A phenylalanine on a helix of YigI, a medium/long-chain acyl-CoA thioesterase from Rhodococcus, marked the site examined here. Beside it ran a strand of mixed aliphatic and charged residues, and a nanobody laid its CDR3 loop against both. All structures were predicted, and every verdict on binding was computed from them rather than measured.

Target sequence: MRRAQLVSTDGGIVEVRLSNRPELRQQHGFVHGGVISYLADNAVTFAGGIALGGDAVTAHCTVDFARPATGEYLIARAHAVSSTRNQAVCHCTVYSIDGDTERIVAVAQGTVVTARTS

Starting nanobody: EVQLVESGGGLVQPGGSLRLSCAASGFTFSDYYMSWVRQAPGKGLEWIGRIDTGDTTAYNPSLKSLVTISRDNSKNTLYLQMNSLRAEDTATYYCARANIFILEEFGLEVTYPAYWGQGTTVTVSS

A model of the two together, with the target as the first chain:
Amino acid sequence: MRRAQLVSTDGGIVEVRLSNRPELRQQHGFVHGGVISYLADNAVTFAGGIALGGDAVTAHCTVDFARPATGEYLIARAHAVSSTRNQAVCHCTVYSIDGDTERIVAVAQGTVVTARTS
Amino acid sequence: EVQLVESGGGLVQPGGSLRLSCAASGFTFSDYYMSWVRQAPGKGLEWIGRIDTGDTTAYNPSLKSLVTISRDNSKNTLYLQMNSLRAEDTATYYCARANIFILEEFGLEVTYPAYWGQGTTVTVSS
Repeated sequence: MRRAQLVSTDGGIVEVRLSNRPELRQQHGFVHGGVISYLADNAVTFAGGIALGGDAVTAHCTVDFARPATGEYLIARAHAVSSTRNQAVCHCTVYSIDGDTERIVAVAQGTVVTARTS
Repeated sequence: EVQLVESGGGLVQPGGSLRLSCAASGFTFSDYYMSWVRQAPGKGLEWIGRIDTGDTTAYNPSLKSLVTISRDNSKNTLYLQMNSLRAEDTATYYCARANIFILEEFGLEVTYPAYWGQGTTVTVSS
């Protein structure tokens, strides 16, 4: 199905959800930092890919961990803050969700570039 | 054909309120997450928030106190209530249907605004 008009999505938000499971947690019950980083990387890549209108890869992603993640699931929310023909800079915030409560567990920034044509 | 038609825009004084509507057709409205996004003149798109298939919402933190998103699945209509409007809220407001995409390898569910209406213009001026 097609939209009635083409509008840039560089300011639109991408949400990536991951259900918390025992295999994602370290021995103290917190979600591994690597899992949080994969979630943020995926969200940044999707947001950048939408802004660039095609296949994209993450060139750089920095993640700062704010709190342990212990909720029922995680949501990463990312958007492109600027883009050129070949590159998008994205922000991402990762939340843990427990019922109606959202708590920030990480923030990230990344640069996404157009993928090579194959 | 998927159609999203926004209405309710217009001129409003600072401090005023508006309720925007988005009439949806061409798809099963109740199965989709829906979003509101706006674009001020000369600016990029700004995400306002989204609502899932029921009543659960998420908002841009900078706008959360000013806006409320709701839906009526029986009328195929999405709503945006805006209060205490300011000059900086002047923008074109877009309704969007979200795609949901599952990355089974990673256990990830991705949601993003994918199909957009033509927008309705809100001007906040005295």

That phenylalanine, target Phe46, met binder Phe101, Leu103 and Val110, while binder Glu109 and Thr111 made backbone hydrogen bonds with target Arg17 and Glu15. Each variant was built on the best design so far and compared with it, and replacements were kept only where stated.

Carrying G26Y and A114E, the modelled complex appeared less stable than the starting one. Neither original residue had a steady target contact, and the variant could not be placed reliably, so contacts did not explain the loss.

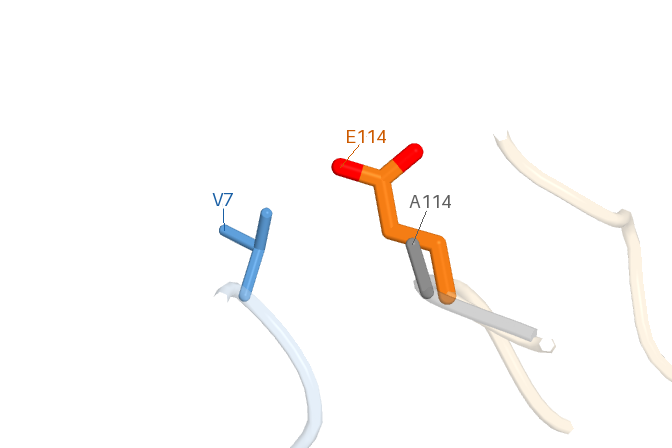
A114E near target Val7, with the old side chain gray, the new one orange and target residues blue. Here and below, any dashes link polar atoms that lie close in one sampled model; only those that persist from model to model count as bonds in the text.

Together, T111V and Y112Q greatly loosened predicted binding, leaving no dependable model of the complex. Valine can make the same backbone bond as threonine, so suspicion fell on polar glutamine replacing a ring that had rested on target Val14 and Ile50.

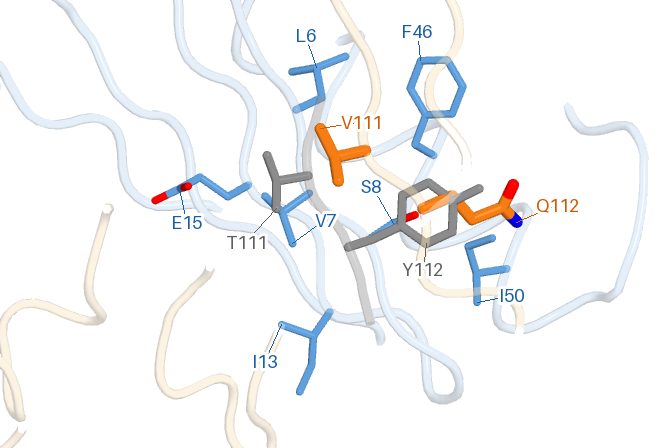
T111V and Y112Q with target Ile13, Glu15, Phe46 and Ile50.

When G26S and L103I were introduced, predicted binding improved, and both were kept. Binder Ser26 had no steady partner, while residue 103 moved from target Phe46 to Asn42. Binder Phe106 gained a backbone hydrogen bond to target Arg21 and contact with Leu24, and binder Leu108 reached target Leu39. The benefit may have come from this resettling of the loop.

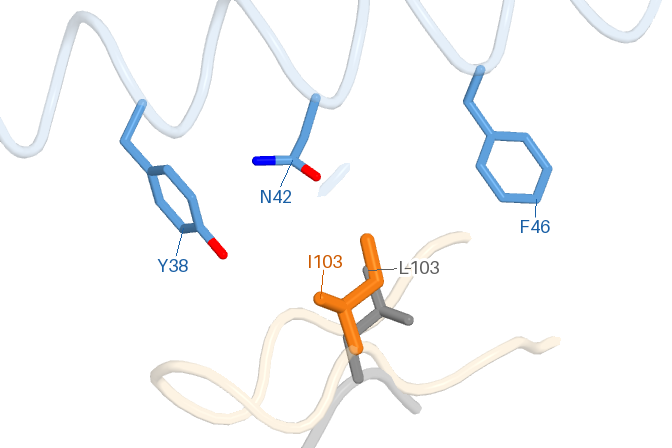
L103I with target Tyr38, Asn42 and Phe46.

With R50W and A114V, computed affinity fell far below that of the best design so far, and the binding geometry became uncertain. Binder Ala114 had only grazed target Gln5, whereas binder Arg50, in CDR2, had formed a salt bridge with target Glu15. Losing that charge pair was the likelier cause.

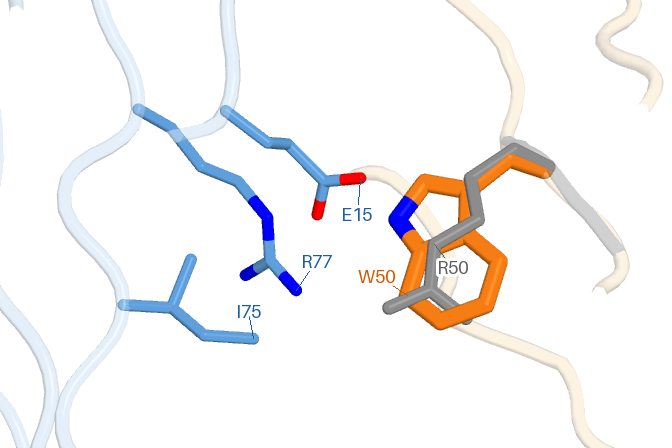
R50W laid onto the earlier design's pose, with target Glu15, Ile75 and Arg77.

Carrying L108W and V110L, the complex was predicted to be much less stable, with no reliable arrangement. Binder Leu108 had nestled among target Val16, Leu18, Tyr38, Leu39 and Asn42, and binder Val110 against target Val16 and Phe46. Both replacements added bulk where strand met helix, perhaps more than would fit.

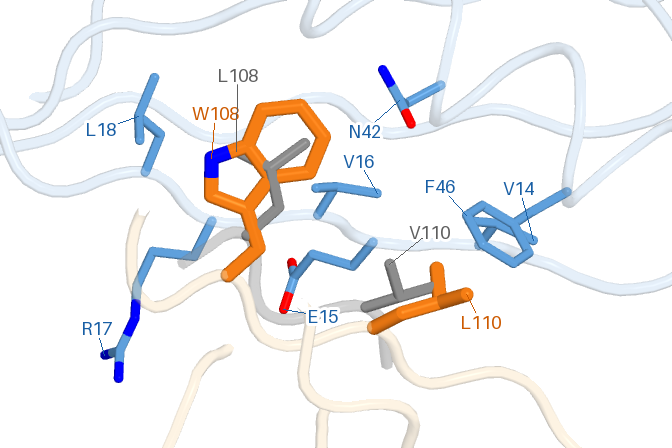
L108W and V110L with target Val16, Leu18, Asn42 and Phe46.

Engineered into the same positions, L108I and V110I sharply loosened predicted binding. Binder Ile110 kept the valine's partners, but Ile108 held only target Tyr38. The nanobody shifted, and its residues 103 and 106 lost their recently gained contacts. Isoleucine branches closer to the backbone than leucine, which suggested that shape mattered at 108 as well as hydrophobicity.

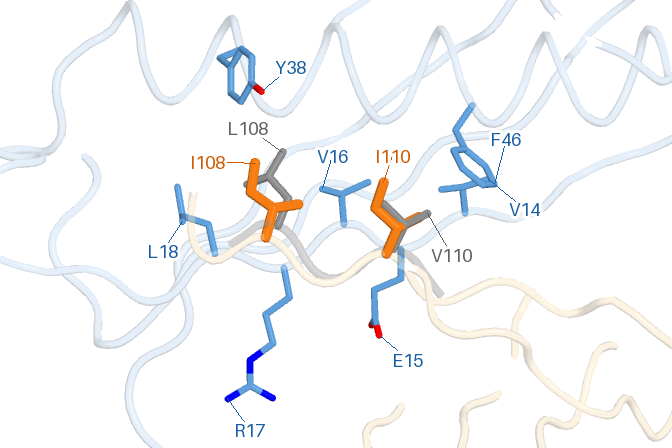
L108I and V110I with target Val16, Leu18, Tyr38 and Phe46.

When E105P and Y112M were introduced, modelled binding was greatly weakened. Proline gave up binder Glu105's hydrogen bond to target Tyr38, and binder Ile103 moved from target Asn42 to Phe46. Methionine retained the tyrosine's contacts with target Val14, Phe46 and Ile50. The lost bond, a constrained backbone or the missing ring could each have contributed.

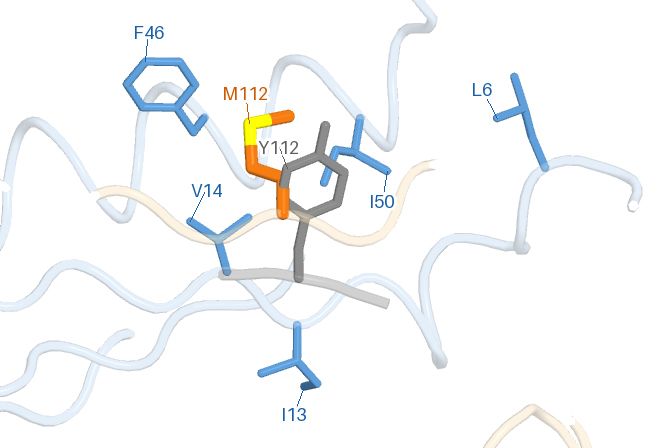
Y112M with target Val14, Phe46 and Ile50.

With I103L and T111I, computed affinity increased, and this variant became the best design so far. The restored binder Leu103 returned to target Phe46, and binder Ile111 kept the backbone bond to target Glu15. The nanobody shifted, giving up contacts with target Leu24 and Leu39, while its Tyr33 hydrogen-bonded to target Arg17 and its Glu109 lay against that arginine. Isoleucine favors extended backbones and may have steadied the strand pairing, even though binder Arg50 now approached the like charge of Arg17.

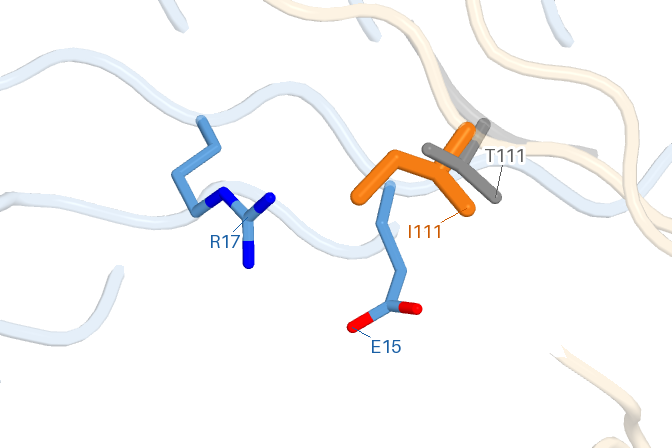
T111I with target Glu15 and Arg17.

Carrying A58D and F101N, the modelled complex appeared far less stable. Binder Asp58 formed a salt bridge with target Arg77 but also lay near target Glu15, where repulsion may have offset the attraction. Binder Asn101 only brushed target Phe46, against which the phenylalanine had packed. The two effects could not be separated.

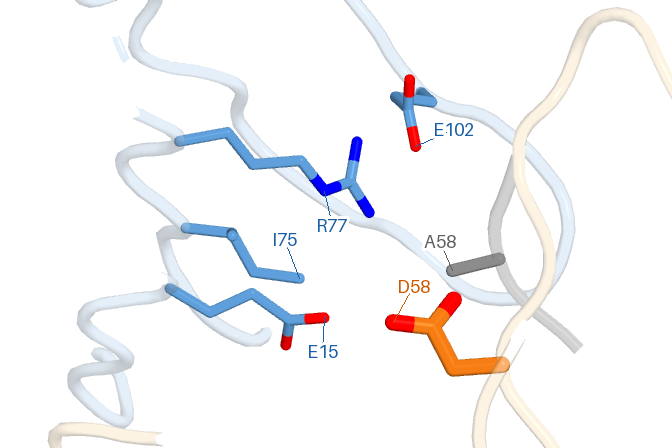
A58D with target Glu15, Ile75, Arg77 and Glu102.

Engineered into the best design so far, E105N and L108K greatly loosened predicted binding and left the nanobody's position in doubt. Binder Glu105 no longer had a steady contact to lose. The more plausible cost was bringing lysine's charge against target Val16 and Leu18.

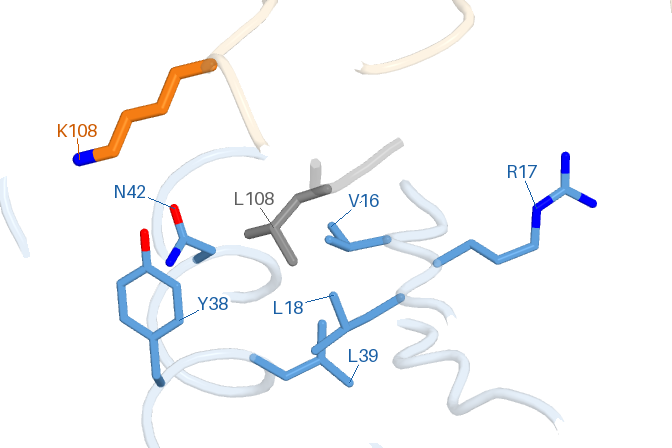
L108K laid onto the earlier design's pose, with target Val16, Leu18, Tyr38 and Asn42.

When Y33S and L108M were introduced, predicted binding was much weakened. The short serine lost the hydrogen bond to target Arg17, and methionine exchanged target Asn42 for Leu39. Binder Arg50 also stopped packing against target Glu15. New contacts, including a salt bridge from binder Asp52 to target Arg17, evidently did not compensate.

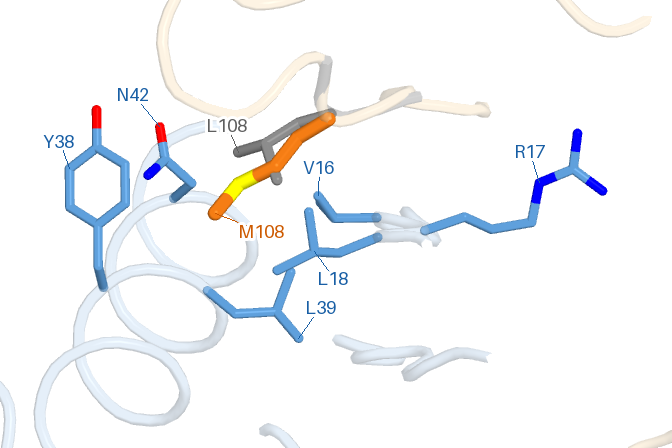
L108M with target Val16, Leu18, Tyr38, Leu39 and Asn42.

With F106L and I111T, computed affinity decreased steeply. Binder Leu106 still lay on target Tyr38 and added a backbone hydrogen bond to it, and binder Thr111 still paired with target Glu15. However, binder Tyr33 lost target Arg17, and binder Val37 lost target Ile13. This fitted the idea that Ile111 helped seat the whole nanobody, without proving it.

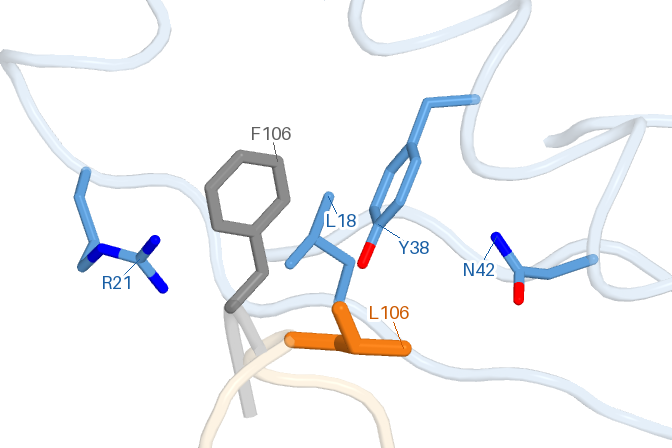
F106L with target Leu18, Arg21, Tyr38 and Asn42.

Carrying F106E and L108M, the complex was predicted to be far less stable, and no trustworthy structure emerged. Both original side chains had touched target Tyr38. Since every earlier replacement of binder Leu108 had accompanied a large loss, the flexible methionine was a reasonable suspect.

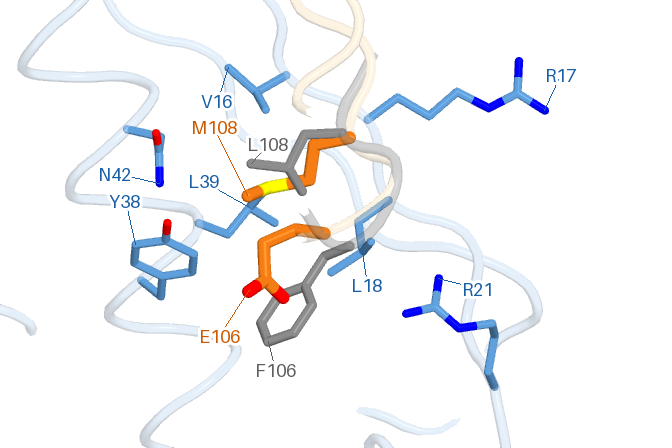
F106E and L108M with target Val16, Leu18, Arg21 and Tyr38.

The replacements I111Y and P113L severely loosened predicted binding, and the new contacts could not be established. Binder Ile111 had paired with target Glu15, and binder Pro113 had rested on target Ile13. Giving up both a β-branched residue and a rigid proline may have unsettled this stretch of CDR3.

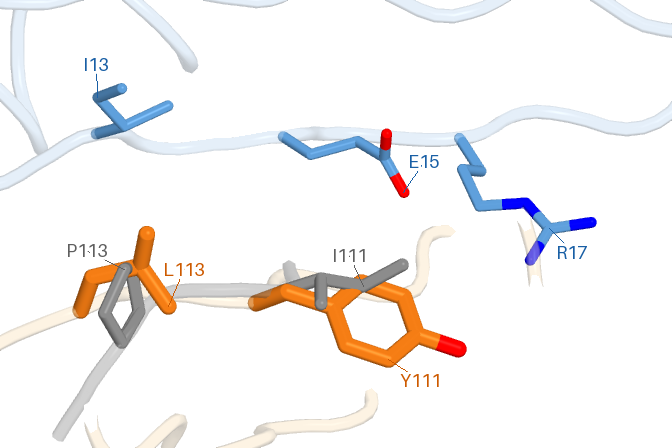
I111Y and P113L with target Ile13, Glu15 and Arg17.

When F101I and F106E were introduced, predicted binding improved, and both were carried forward. Binder Ile101 only skimmed target Phe46, and binder Glu106 remained against target Tyr38, so the contacts offered no clear reason. Glutamate may have suited the nearby target Arg21, though no salt bridge appeared. Its acceptance here pointed to L108M as the liability when those two were paired.

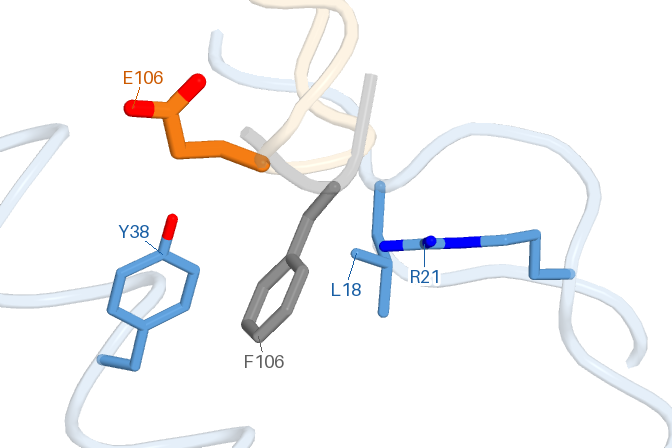
F106E with target Leu18, Arg21 and Tyr38.

With Y33M and Y59L, computed affinity dropped far below that of the best design so far. Binder residue 59 made only glancing contacts, with target Arg77 before and Glu102 as well afterward. Methionine, lacking a hydroxyl, lost binder Tyr33's hydrogen bond to target Arg17, as serine had, making that bond the likelier explanation.

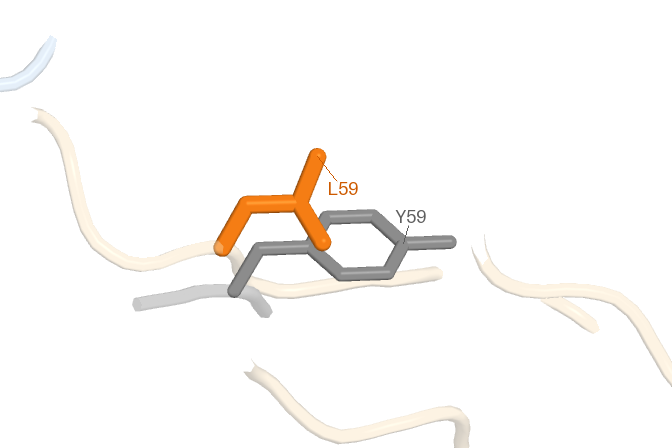
Y59L, with no target residue close enough to be drawn.

Carrying R50W and I101M, the modelled complex appeared much less stable. Binder Met101 made fuller contact with target Phe46, but tryptophan scarcely reached target Glu15 and could not form the salt bridge. The nanobody shifted, and its Glu109 lost a salt bridge to target Arg17. Binder Arg50 thus seemed worth its proximity to the like charges of target Arg17 and Arg77.

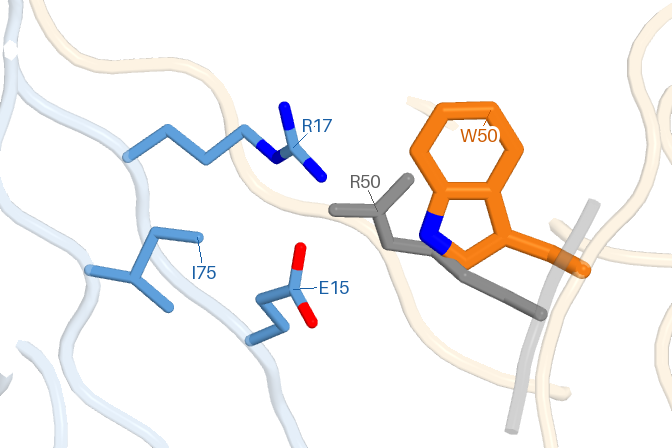
R50W with target Glu15, Arg17 and Ile75.

Engineered into the best design so far, L103R and L108D greatly loosened predicted binding and yielded no credible placement. One leucine had covered target Phe46, and the other had lain among target Val16, Leu18, Tyr38 and Asn42. Charged groups are costly to strip of water, and these surfaces probably offered little in return.

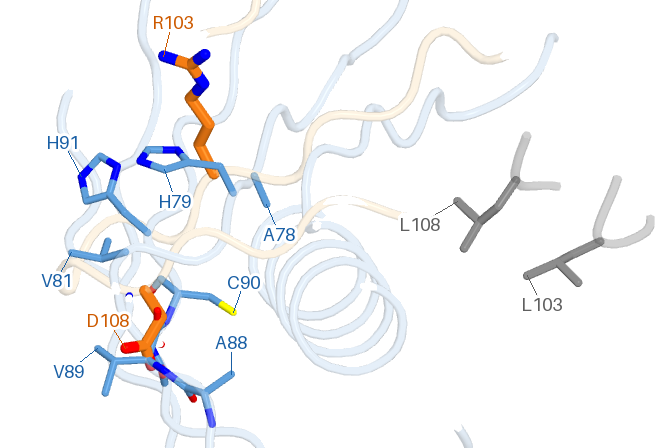
L103R and L108D laid onto the earlier design's pose, with target His79, Val81, Val89 and His91.

The best design overall carried G26S, F101I, F106E and T111I, and was predicted to bind far better than the start, with a confidently modelled interface.

Its sequence: EVQLVESGGGLVQPGGSLRLSCAASSFTFSDYYMSWVRQAPGKGLEWIGRIDTGDTTAYNPSLKSLVTISRDNSKNTLYLQMNSLRAEDTATYYCARANIIILEEEGLEVIYPAYWGQGTTVTVSS

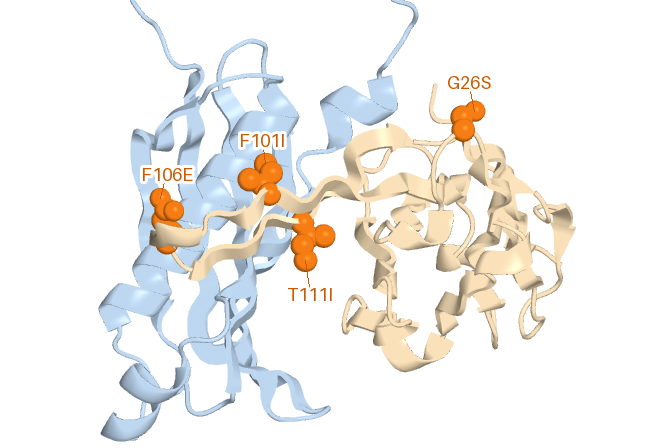
The whole final complex, with the target pale blue, the binder pale orange and side chains that differ from the start as orange spheres.

Because replacements came in pairs, preferences at single positions remained inferences. The predictions favored a CDR3 that paired with the target strand through the backbones of Glu109 and residue 111, preferably isoleucine. Around that pairing they favored well-fitted hydrophobic side chains on the binder: Leu103 and Val110 on target Phe46, Leu108 between target Val16, Leu18 and Tyr38, Tyr112 on target Val14 and Ile50, and Pro113 on target Ile13. Framework contacts with target Val7 and Ile13 completed the surface but were not varied.

For the strand's charged residues, the predictions favored specific polar partners: binder Arg50 for target Glu15, and binder Tyr33 and Glu109 for target Arg17. Binder positions 101 and 106 allowed more latitude, accepting isoleucine and glutamate in place of aromatic rings. The changes to avoid were charged or polar groups at 103, 108 and 112, altered bulk or branching at 108, and loss of the arginine at 50 or the tyrosine at 33.